Minibinder substitutions against a bacterial GNAT-family acetyltransferase

The target was a bacterial acetyltransferase of the GNAT family.

Target sequence: MPAADSSDALLMEPVTRLHTAALQALASDPAVSATSHLPSPYPPGHAEAWIHAATEARAKGEAFHFAVMLPQEGFVGCCSLMAVSPRERSAQVSYWIGRPYWGRGLATRATRWVLGFAFEALKLERVRTCVLDGNIASLRVLEKLGFLPLLRAPNRNPKFPLDASLVFFERLAVPLSSRRPDAQDS

Starting binder sequence: MKLTKKELKELRKKEFLKEAKEIFKKLREDPELDDETRTTLYNGIGFKQEEYDITEEEIEPLR

Predicted complex (target, then binder):
């Protein structure tokens, strides 16, 4: 994995028990958990149990959870591949960044790194994700990273408002810049 | 024997509809599923709906 080389450089590492306290504290903010896969409200003690499960899932190749680290701030969020399918050569990606660290491009940088891991280390063909319609920050992250919308559908997950809409996205391993049809079609 | 791309997609759609029934059963009945797993399962169904052109009429009865 490439390492950053400056004081504001982003570092990515597997989540471990050393991240427990910071993860628990940042994930407990309802603004963080309300629009993500995290439980909301975030239960007391949940980070420790989650990190244990994350370690087991990594060992099995089923999920790869990474801590997002900054040299001065330490742990600032997570970015994960989940539902890894070798048969379909696909995974789902999810991320969250602690509220104090929003607005610094960290979600984009972390997710770009995880896409590299997915395509280069795991040899996946596609990474998928889903966001609430109206989550402008996440929609902008996905646009910057070359995700393409697949569909917009009503929410069926009771964690989110049942009158909400979801947008489903996919990023293929072959970059859009190398296979753009827009020179002929636009 | 070789299947065409279209025939393979239809076989995978049929296989997925059986799996979706079991996924929805788990979502309804398993009290130990956490929110992260629930969200991943719901999202997976949505991706397969798009991939296999599964209609609301086909998927809604499986919920």
């Amino acid at each position: 994995m490439p390492a950053a080389d400056s004081s504001d450089a982003l570092l990515m590492e597997p989540v471990t028990r050393l991240h427990t306290a910071a993860l628990q504290a940042l994930a407990s903010d309802p603004a963080v958990s309300a629009t993500s896969h995290l439980p909301s409200p975030y239960p007391p003690g949940h980070a420790e149990a989650w990190i244990h499960a994350a370690t087991e899932a990594r060992a099995k190749g089923e999920a790869f959870h990474f801590a997002v680290m900054l040299p001065q701030e330490g742990f600032v969020g997570c970015c994960s591949l989940m539902a890894v399918s070798p048969r379909e050569r696909s995974a789902q990606v999810s991320y969250w960044i602690g509220r104090p660290y929003w607005g610094r491009g960290l979600a984009t940088r972390a997710t770009r790194w995880v896409l590299g891991f997915a395509f280069e280390a795991l040899k996946l063909e596609r990474v998928r994700t889903c966001v609430l319609d109206g989550n402008i920050a996440s929609l902008r992250v996905l646009e910057k990273l070359g995700f393409l919308p697949l569909l917009r559908a009503p929410n069926r997950n009771p964690k989110f408002p049942l009158d909400a809409s979801l947008v489903f996205f996919e990023r293929l391993a072959v970059p859009l810049s190398s296979r753009r049809p827009d020179a002929q079609d636009s | 024997m070789k299947l065409t791309k279209k025939e393979l997609k239809e076989l995978r759609k049929k296989e997925f509809l059986k799996e979706a029934k079991e996924i929805f059963k788990k979502l309804r009945e398993d009290p130990e599923l956490d929110d992260e797993t629930r969200t991943t399962l719901y999202n997976g169904i949505g991706f397969k709906q798009e991939e296999y052109d599964i209609t609301e009429e086909e998927i809604e009865p499986l919920r």

All structures and binding effects described here were predicted by a model, and none was measured experimentally.

Step 1 changed binder Phe47 to Tyr and Glu51 to Tyr, and was predicted to weaken binding. Both positions lay on the binder's second helix, where Phe47 had rested against target Gln92, Arg128, Thr129, Leu150 and Phe168, while Glu51 only grazed target Arg128. The variant could not be placed reliably on the target, so no new contacts were available to explain the loss. The starting sequence remained the working design.

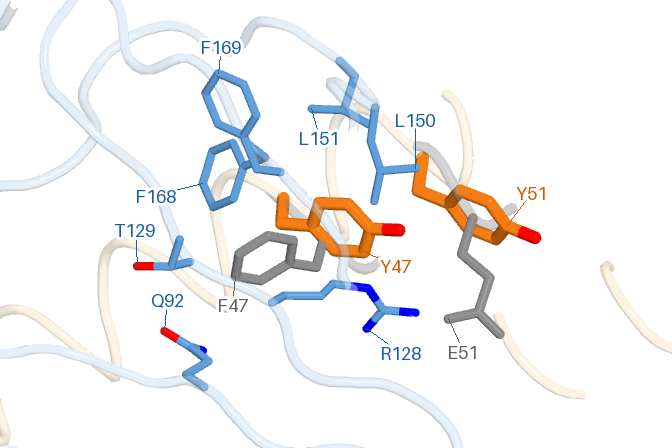
Binder Phe47 to Tyr and Glu51 to Tyr near target Arg128, Leu150 and Phe168, with old side chains in gray, new ones in orange and target residues in blue. The close-ups each come from a single predicted structure, whose polar contacts are dashed; the text goes by what most predictions agree on, which may be fewer bonds.

In step 2, binder Arg12 to Glu and Thr40 to Val left predicted binding about the same. Position 12, on the first helix, had no lasting contact with the target in either form. On the second helix, Val40 leaned on target Gln92 where Thr40 had made a backbone hydrogen bond. The binder also shifted, gaining some contacts and losing others, which may have balanced out. Neither substitution was kept.

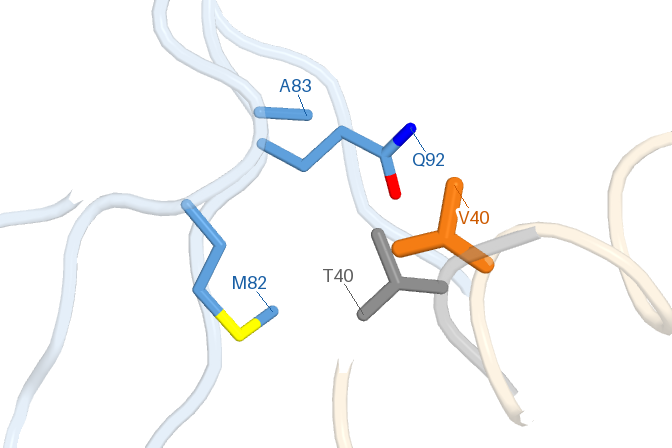
Binder Thr40 to Val beside target Met82, Ala83 and Gln92.

Step 3 combined Asp35 to Thr and Gly44 to Arg on the binder's second helix, for a large predicted gain. Thr35 kept the contact with target Pro39 and added one with target Lys159. Gly44 had hardly reached target Gln92, whereas Arg44 formed a salt bridge with target Glu88, despite lying near the like charge of target Arg87. Binder Asn43 also gained a hydrogen bond to target Gln92. A long, positive side chain reaching an acidic loop residue was a plausible source of the gain, although this step alone could not separate the substitutions. Both entered the working design.

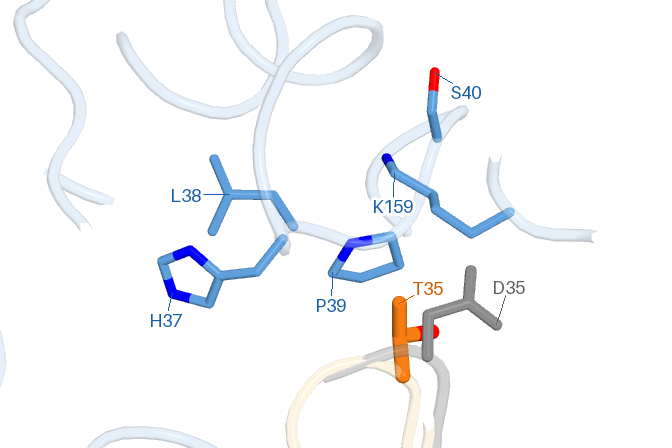
Binder Asp35 to Thr with target His37, Leu38, Pro39, Ser40 and Lys159.

Binder Lys48 to Ser and Glu51 to Gln, in step 4, gave a variant that was inferior by the score. Lys48, on the second helix, had formed a salt bridge with target Glu88, and the short serine made no steady contact. Glu51 paired with target Arg128 in the working design, and Gln51 offered only a hydrogen bond. Removing complementary charges probably caused the loss, and the pair was dropped.

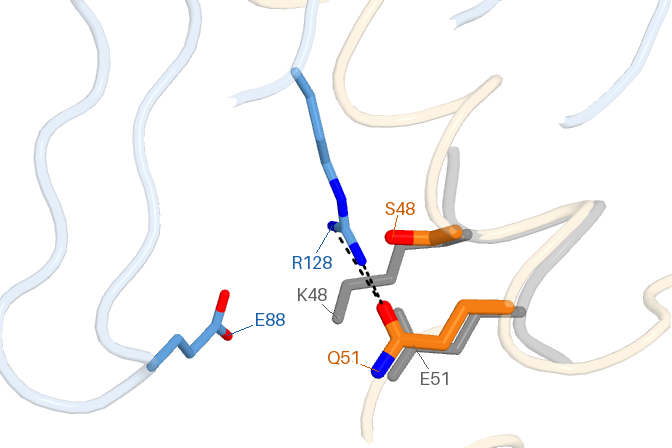
Binder Lys48 to Ser and Glu51 to Gln with target Glu88 and Arg128.

Step 5, binder Thr40 to Phe with Arg44 to Tyr, was predicted to be severely damaging. Thr40 had sat against target Met82 and Gln92, and Arg44 had paired with target Glu88. No dependable arrangement of the new complex emerged. Crowding at position 40 and loss of charge at position 44 were both possible causes, but neither could be checked. The working design stood.

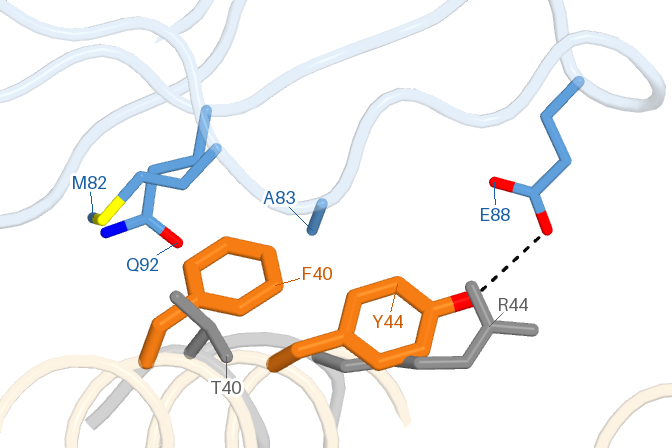
Binder Thr40 to Phe and Arg44 to Tyr near target Met82, Ala83, Glu88 and Gln92.

Step 6 changed binder Thr40 to Asp and Glu60 to Tyr, and was predicted to weaken binding greatly. Asp40 only brushed target His37, Met82 and Gln92, without threonine's close fit or the backbone hydrogen bond. Glu60, on the third helix, had been in marginal contact with target Arg156, and Tyr60 found no regular partner. A carboxylate may have been poorly suited to the surface beside target Met82, though its effect was not isolated. The variant was set aside.

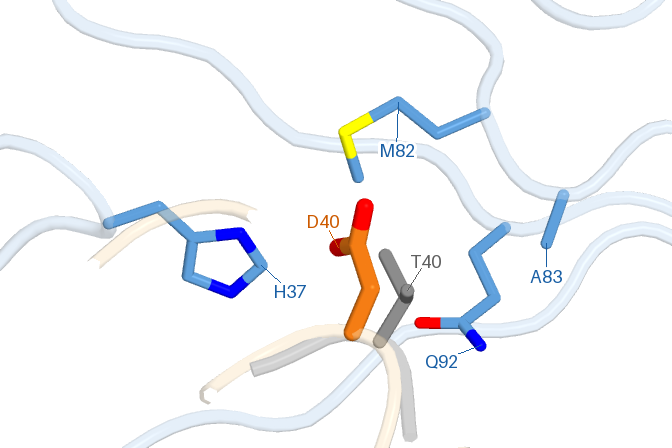
Binder Thr40 to Asp among target His37, Met82, Ala83 and Gln92.

In step 7, binder Phe47 to Pro alone brought a large predicted loss. It removed the ring that had lain against target Leu150, Phe168 and their neighbors, and the binder's placement became uncertain. Proline also lacks the backbone amide hydrogen that a helix needs, so lost packing and a disturbed helix could both have contributed. Phe47 stayed.

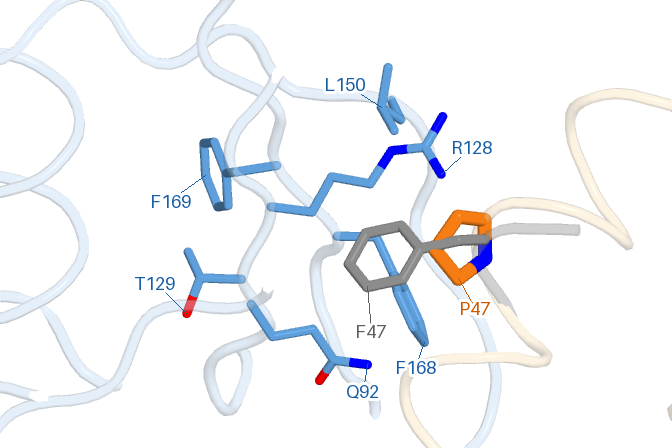
Binder Phe47 to Pro, overlaid on the earlier design's pose, near target Arg128, Leu150, Phe168 and Phe169.

Step 8 returned binder Thr35 to Asp, which was predicted to be tolerated, with no clear change. Aspartate only skimmed target His37, Leu38 and Pro39, where threonine had made closer contact with target Pro39 and Lys159. Because this variant differed from the start only by Arg44, it pointed to the arginine as the main source of the gain in step 3. The working design kept Thr35.

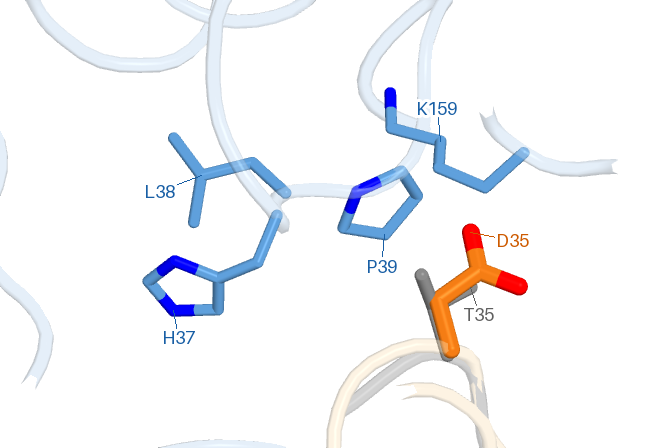
Binder Thr35 to Asp beside target His37, Leu38, Pro39 and Lys159.

Binder Thr40 to Val, tried alone in step 9, was about level with the working design by the score. Valine preserved the packing against target Met82 and Gln92, along with the backbone hydrogen bond to the latter. Valine and threonine have a similar branched shape, which suggested that shape mattered more here than the hydroxyl. Thr40 was retained.

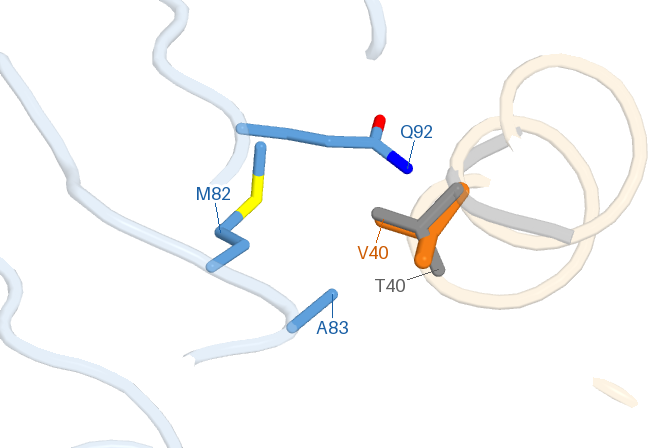
Binder Thr40 to Val with target Met82, Ala83 and Gln92.

Step 10 changed binder Lys48 to Gly and was predicted to be damaging. The salt bridge to target Glu88 disappeared, and binder Thr40 no longer sat against target Met82 and Gln92. As with serine in step 4, the lost charge pair was a likely cause, and glycine may also have loosened the helix. The substitution was not carried forward.

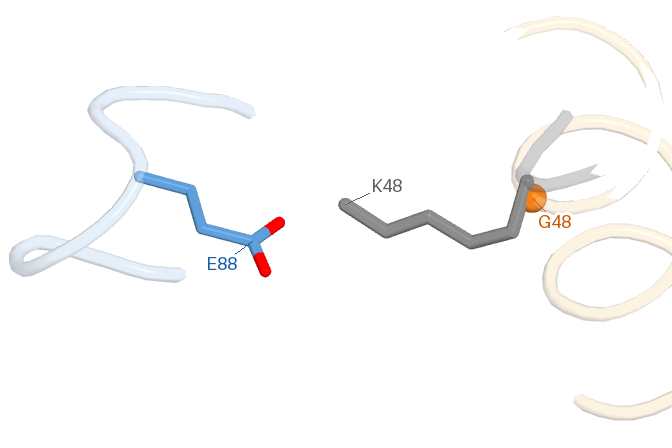
Binder Lys48 to Gly near target Glu88.

In step 11, binder Glu50 to Ile was predicted to strengthen binding. From the second helix, glutamate had lain against target Leu150 and Leu151, and isoleucine kept those contacts while also reaching target Phe168. Nearby, binder Phe47 added contacts with target Cys130 and Phe169. A branched hydrocarbon probably suited this nonpolar patch on the target's strands better than a carboxylate, which is costly to take out of water. Ile50 joined the working design.

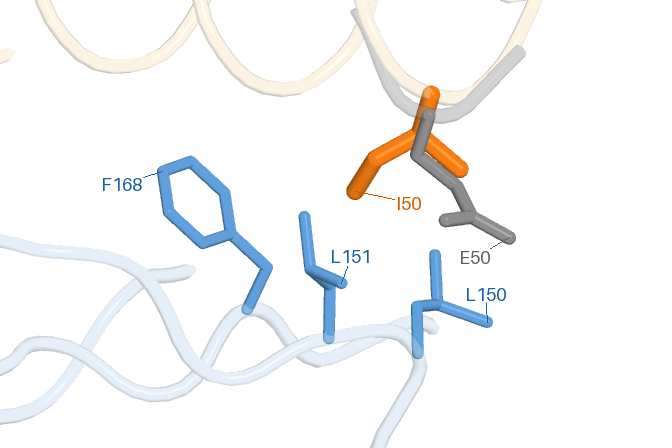
Binder Glu50 to Ile with target Leu150, Leu151 and Phe168.

Step 12 paired binder Tyr42 to Arg with Phe47 to Tyr, for a predicted loss. Tyr42, on the second helix, had lain along target Arg156, Asn157 and Pro158, and arginine gave up the first of these contacts, perhaps through charge repulsion. Tyr47 made hydrogen bonds to the backbone of target Thr129 and Phe169, but lacked phenylalanine's packing against target Thr129 and Cys130. The new hydrogen bonds apparently did not offset the combined cost, and neither substitution was kept.

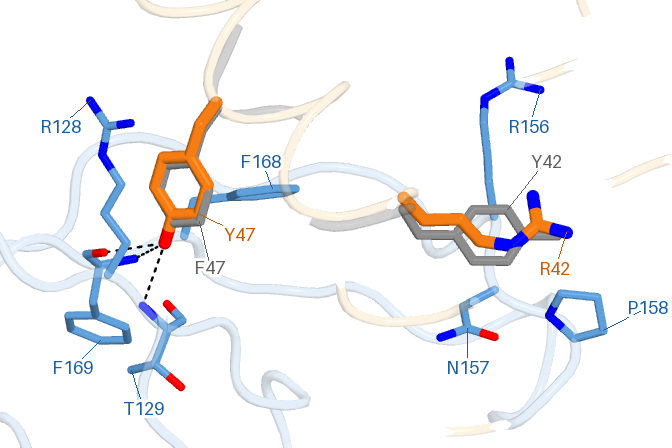
Binder Tyr42 to Arg and Phe47 to Tyr with target Thr129, Arg156, Asn157, Pro158 and Phe169.

With binder Phe47 to Pro and Lys48 to Tyr, step 13 was far inferior by the score. Pro47 still touched target Arg128, Leu150 and Phe168, but no longer reached target Thr129, Cys130 or Phe169. Tyr48 replaced lysine's salt bridge with hydrogen bonds to target Glu88 and Arg126. Proline alone had produced a large predicted loss in step 7, so it may have accounted for much of this one. The working design was unchanged.

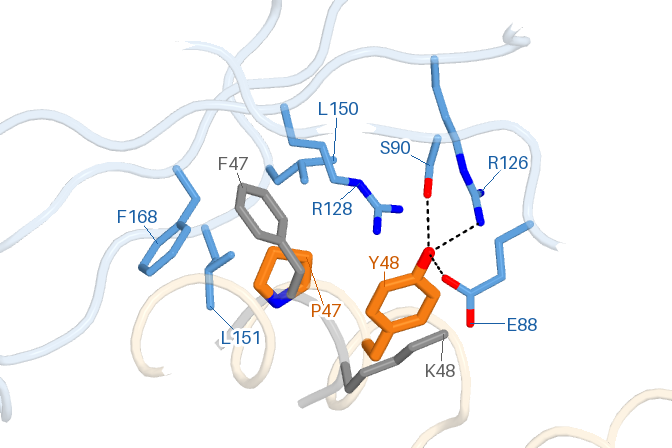
Binder Phe47 to Pro and Lys48 to Tyr near target Glu88, Arg126, Arg128, Leu150 and Phe168.

Step 14, binder Thr39 to Ser with Arg44 to Asp, was predicted to weaken binding. On the second helix, Ser39 kept threonine's contact with target His37 and its hydrogen bond to target Asn157. Asp44 lost the salt bridge to target Glu88 and only grazed target Gln92. The charge reversal therefore seemed the likelier cause, although it was not tested alone. Both substitutions were discarded.

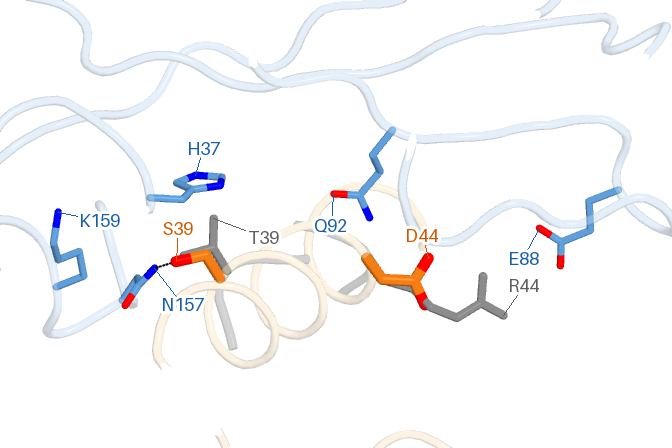
Binder Thr39 to Ser and Arg44 to Asp with target His37, Glu88, Gln92 and Asn157.

In step 15, binder Thr40 to Ser and Phe47 to Gln were predicted to be strongly damaging together. Ser40 made hydrogen bonds to target Gln92 but lost the packing against that residue and target Met82. Gln47 retained only target Arg128 and Phe168 from the ring's broad footprint, and binder Ile50 came away from target Leu150. The smaller, more polar side chains probably covered these surfaces less well, and the variant was dropped.

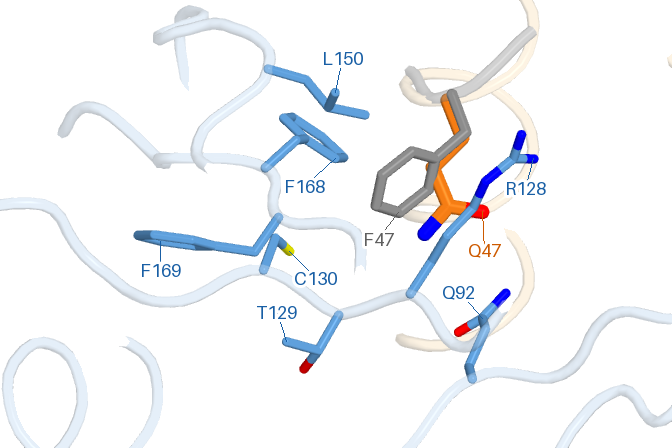
Binder Phe47 to Gln among target Arg128, Thr129, Cys130, Leu150, Phe168 and Phe169.

Step 16 changed binder Tyr42 to Ser and Arg44 to Met, and the result was a predicted loss. Ser42 scarcely reached target Asn157 on the loop that tyrosine had covered. Met44 was long but uncharged, and made only slight contact with target Gln92 in place of the salt bridge to target Glu88. Either change could have been responsible, and neither was adopted.

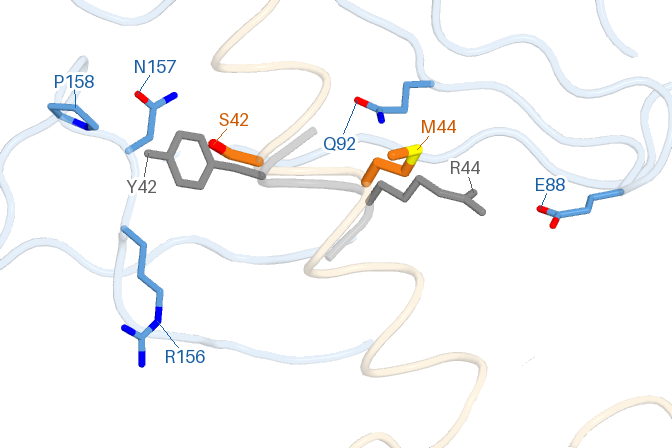
Binder Tyr42 to Ser and Arg44 to Met near target Glu88, Gln92, Arg156, Asn157 and Pro158.

The best design overall was the working design from step 11, carrying Asp35 to Thr, Gly44 to Arg and Glu50 to Ile. It was far superior to the start by the score, and its interface was predicted with confidence.

Final binder sequence: MKLTKKELKELRKKEFLKEAKEIFKKLREDPELDTETRTTLYNRIGFKQIEYDITEEEIEPLR

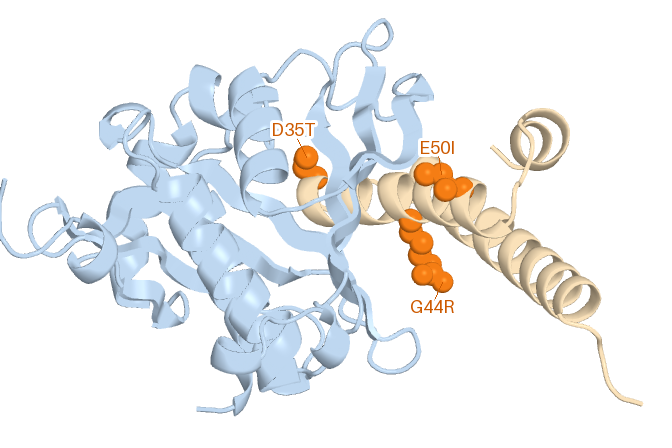
The whole final complex, with the target in pale blue, the binder in pale orange and the side chains that differ from the start as orange spheres.

The predictions favored a binder whose second helix combined nonpolar packing with complementary charge. Binder Phe47 and Ile50 covered the strand surface around target Leu150, Leu151 and Phe168, calling for an aromatic ring at the first position and a hydrophobic side chain at the second. Long, positive side chains at binder positions 44 and 48 paired with target Glu88. Binder position 40 suited a small branched residue, threonine or valine, against target Met82 and Gln92, while binder position 35 accepted threonine or aspartate. Binder Tyr42 along target Arg156 to Pro158, and binder Glu51 opposite target Arg128, also appeared worth keeping, though they were only changed alongside other residues.

The clearest things to avoid in the binder, according to the predictions, were proline at 47, glycine at 44 or 48, and glutamate in place of isoleucine at 50. With the lesser certainty of paired substitutions, they also argued against tyrosine or glutamine at 47, against phenylalanine, aspartate or serine at 40, and against other replacements that removed a positive charge facing target Glu88.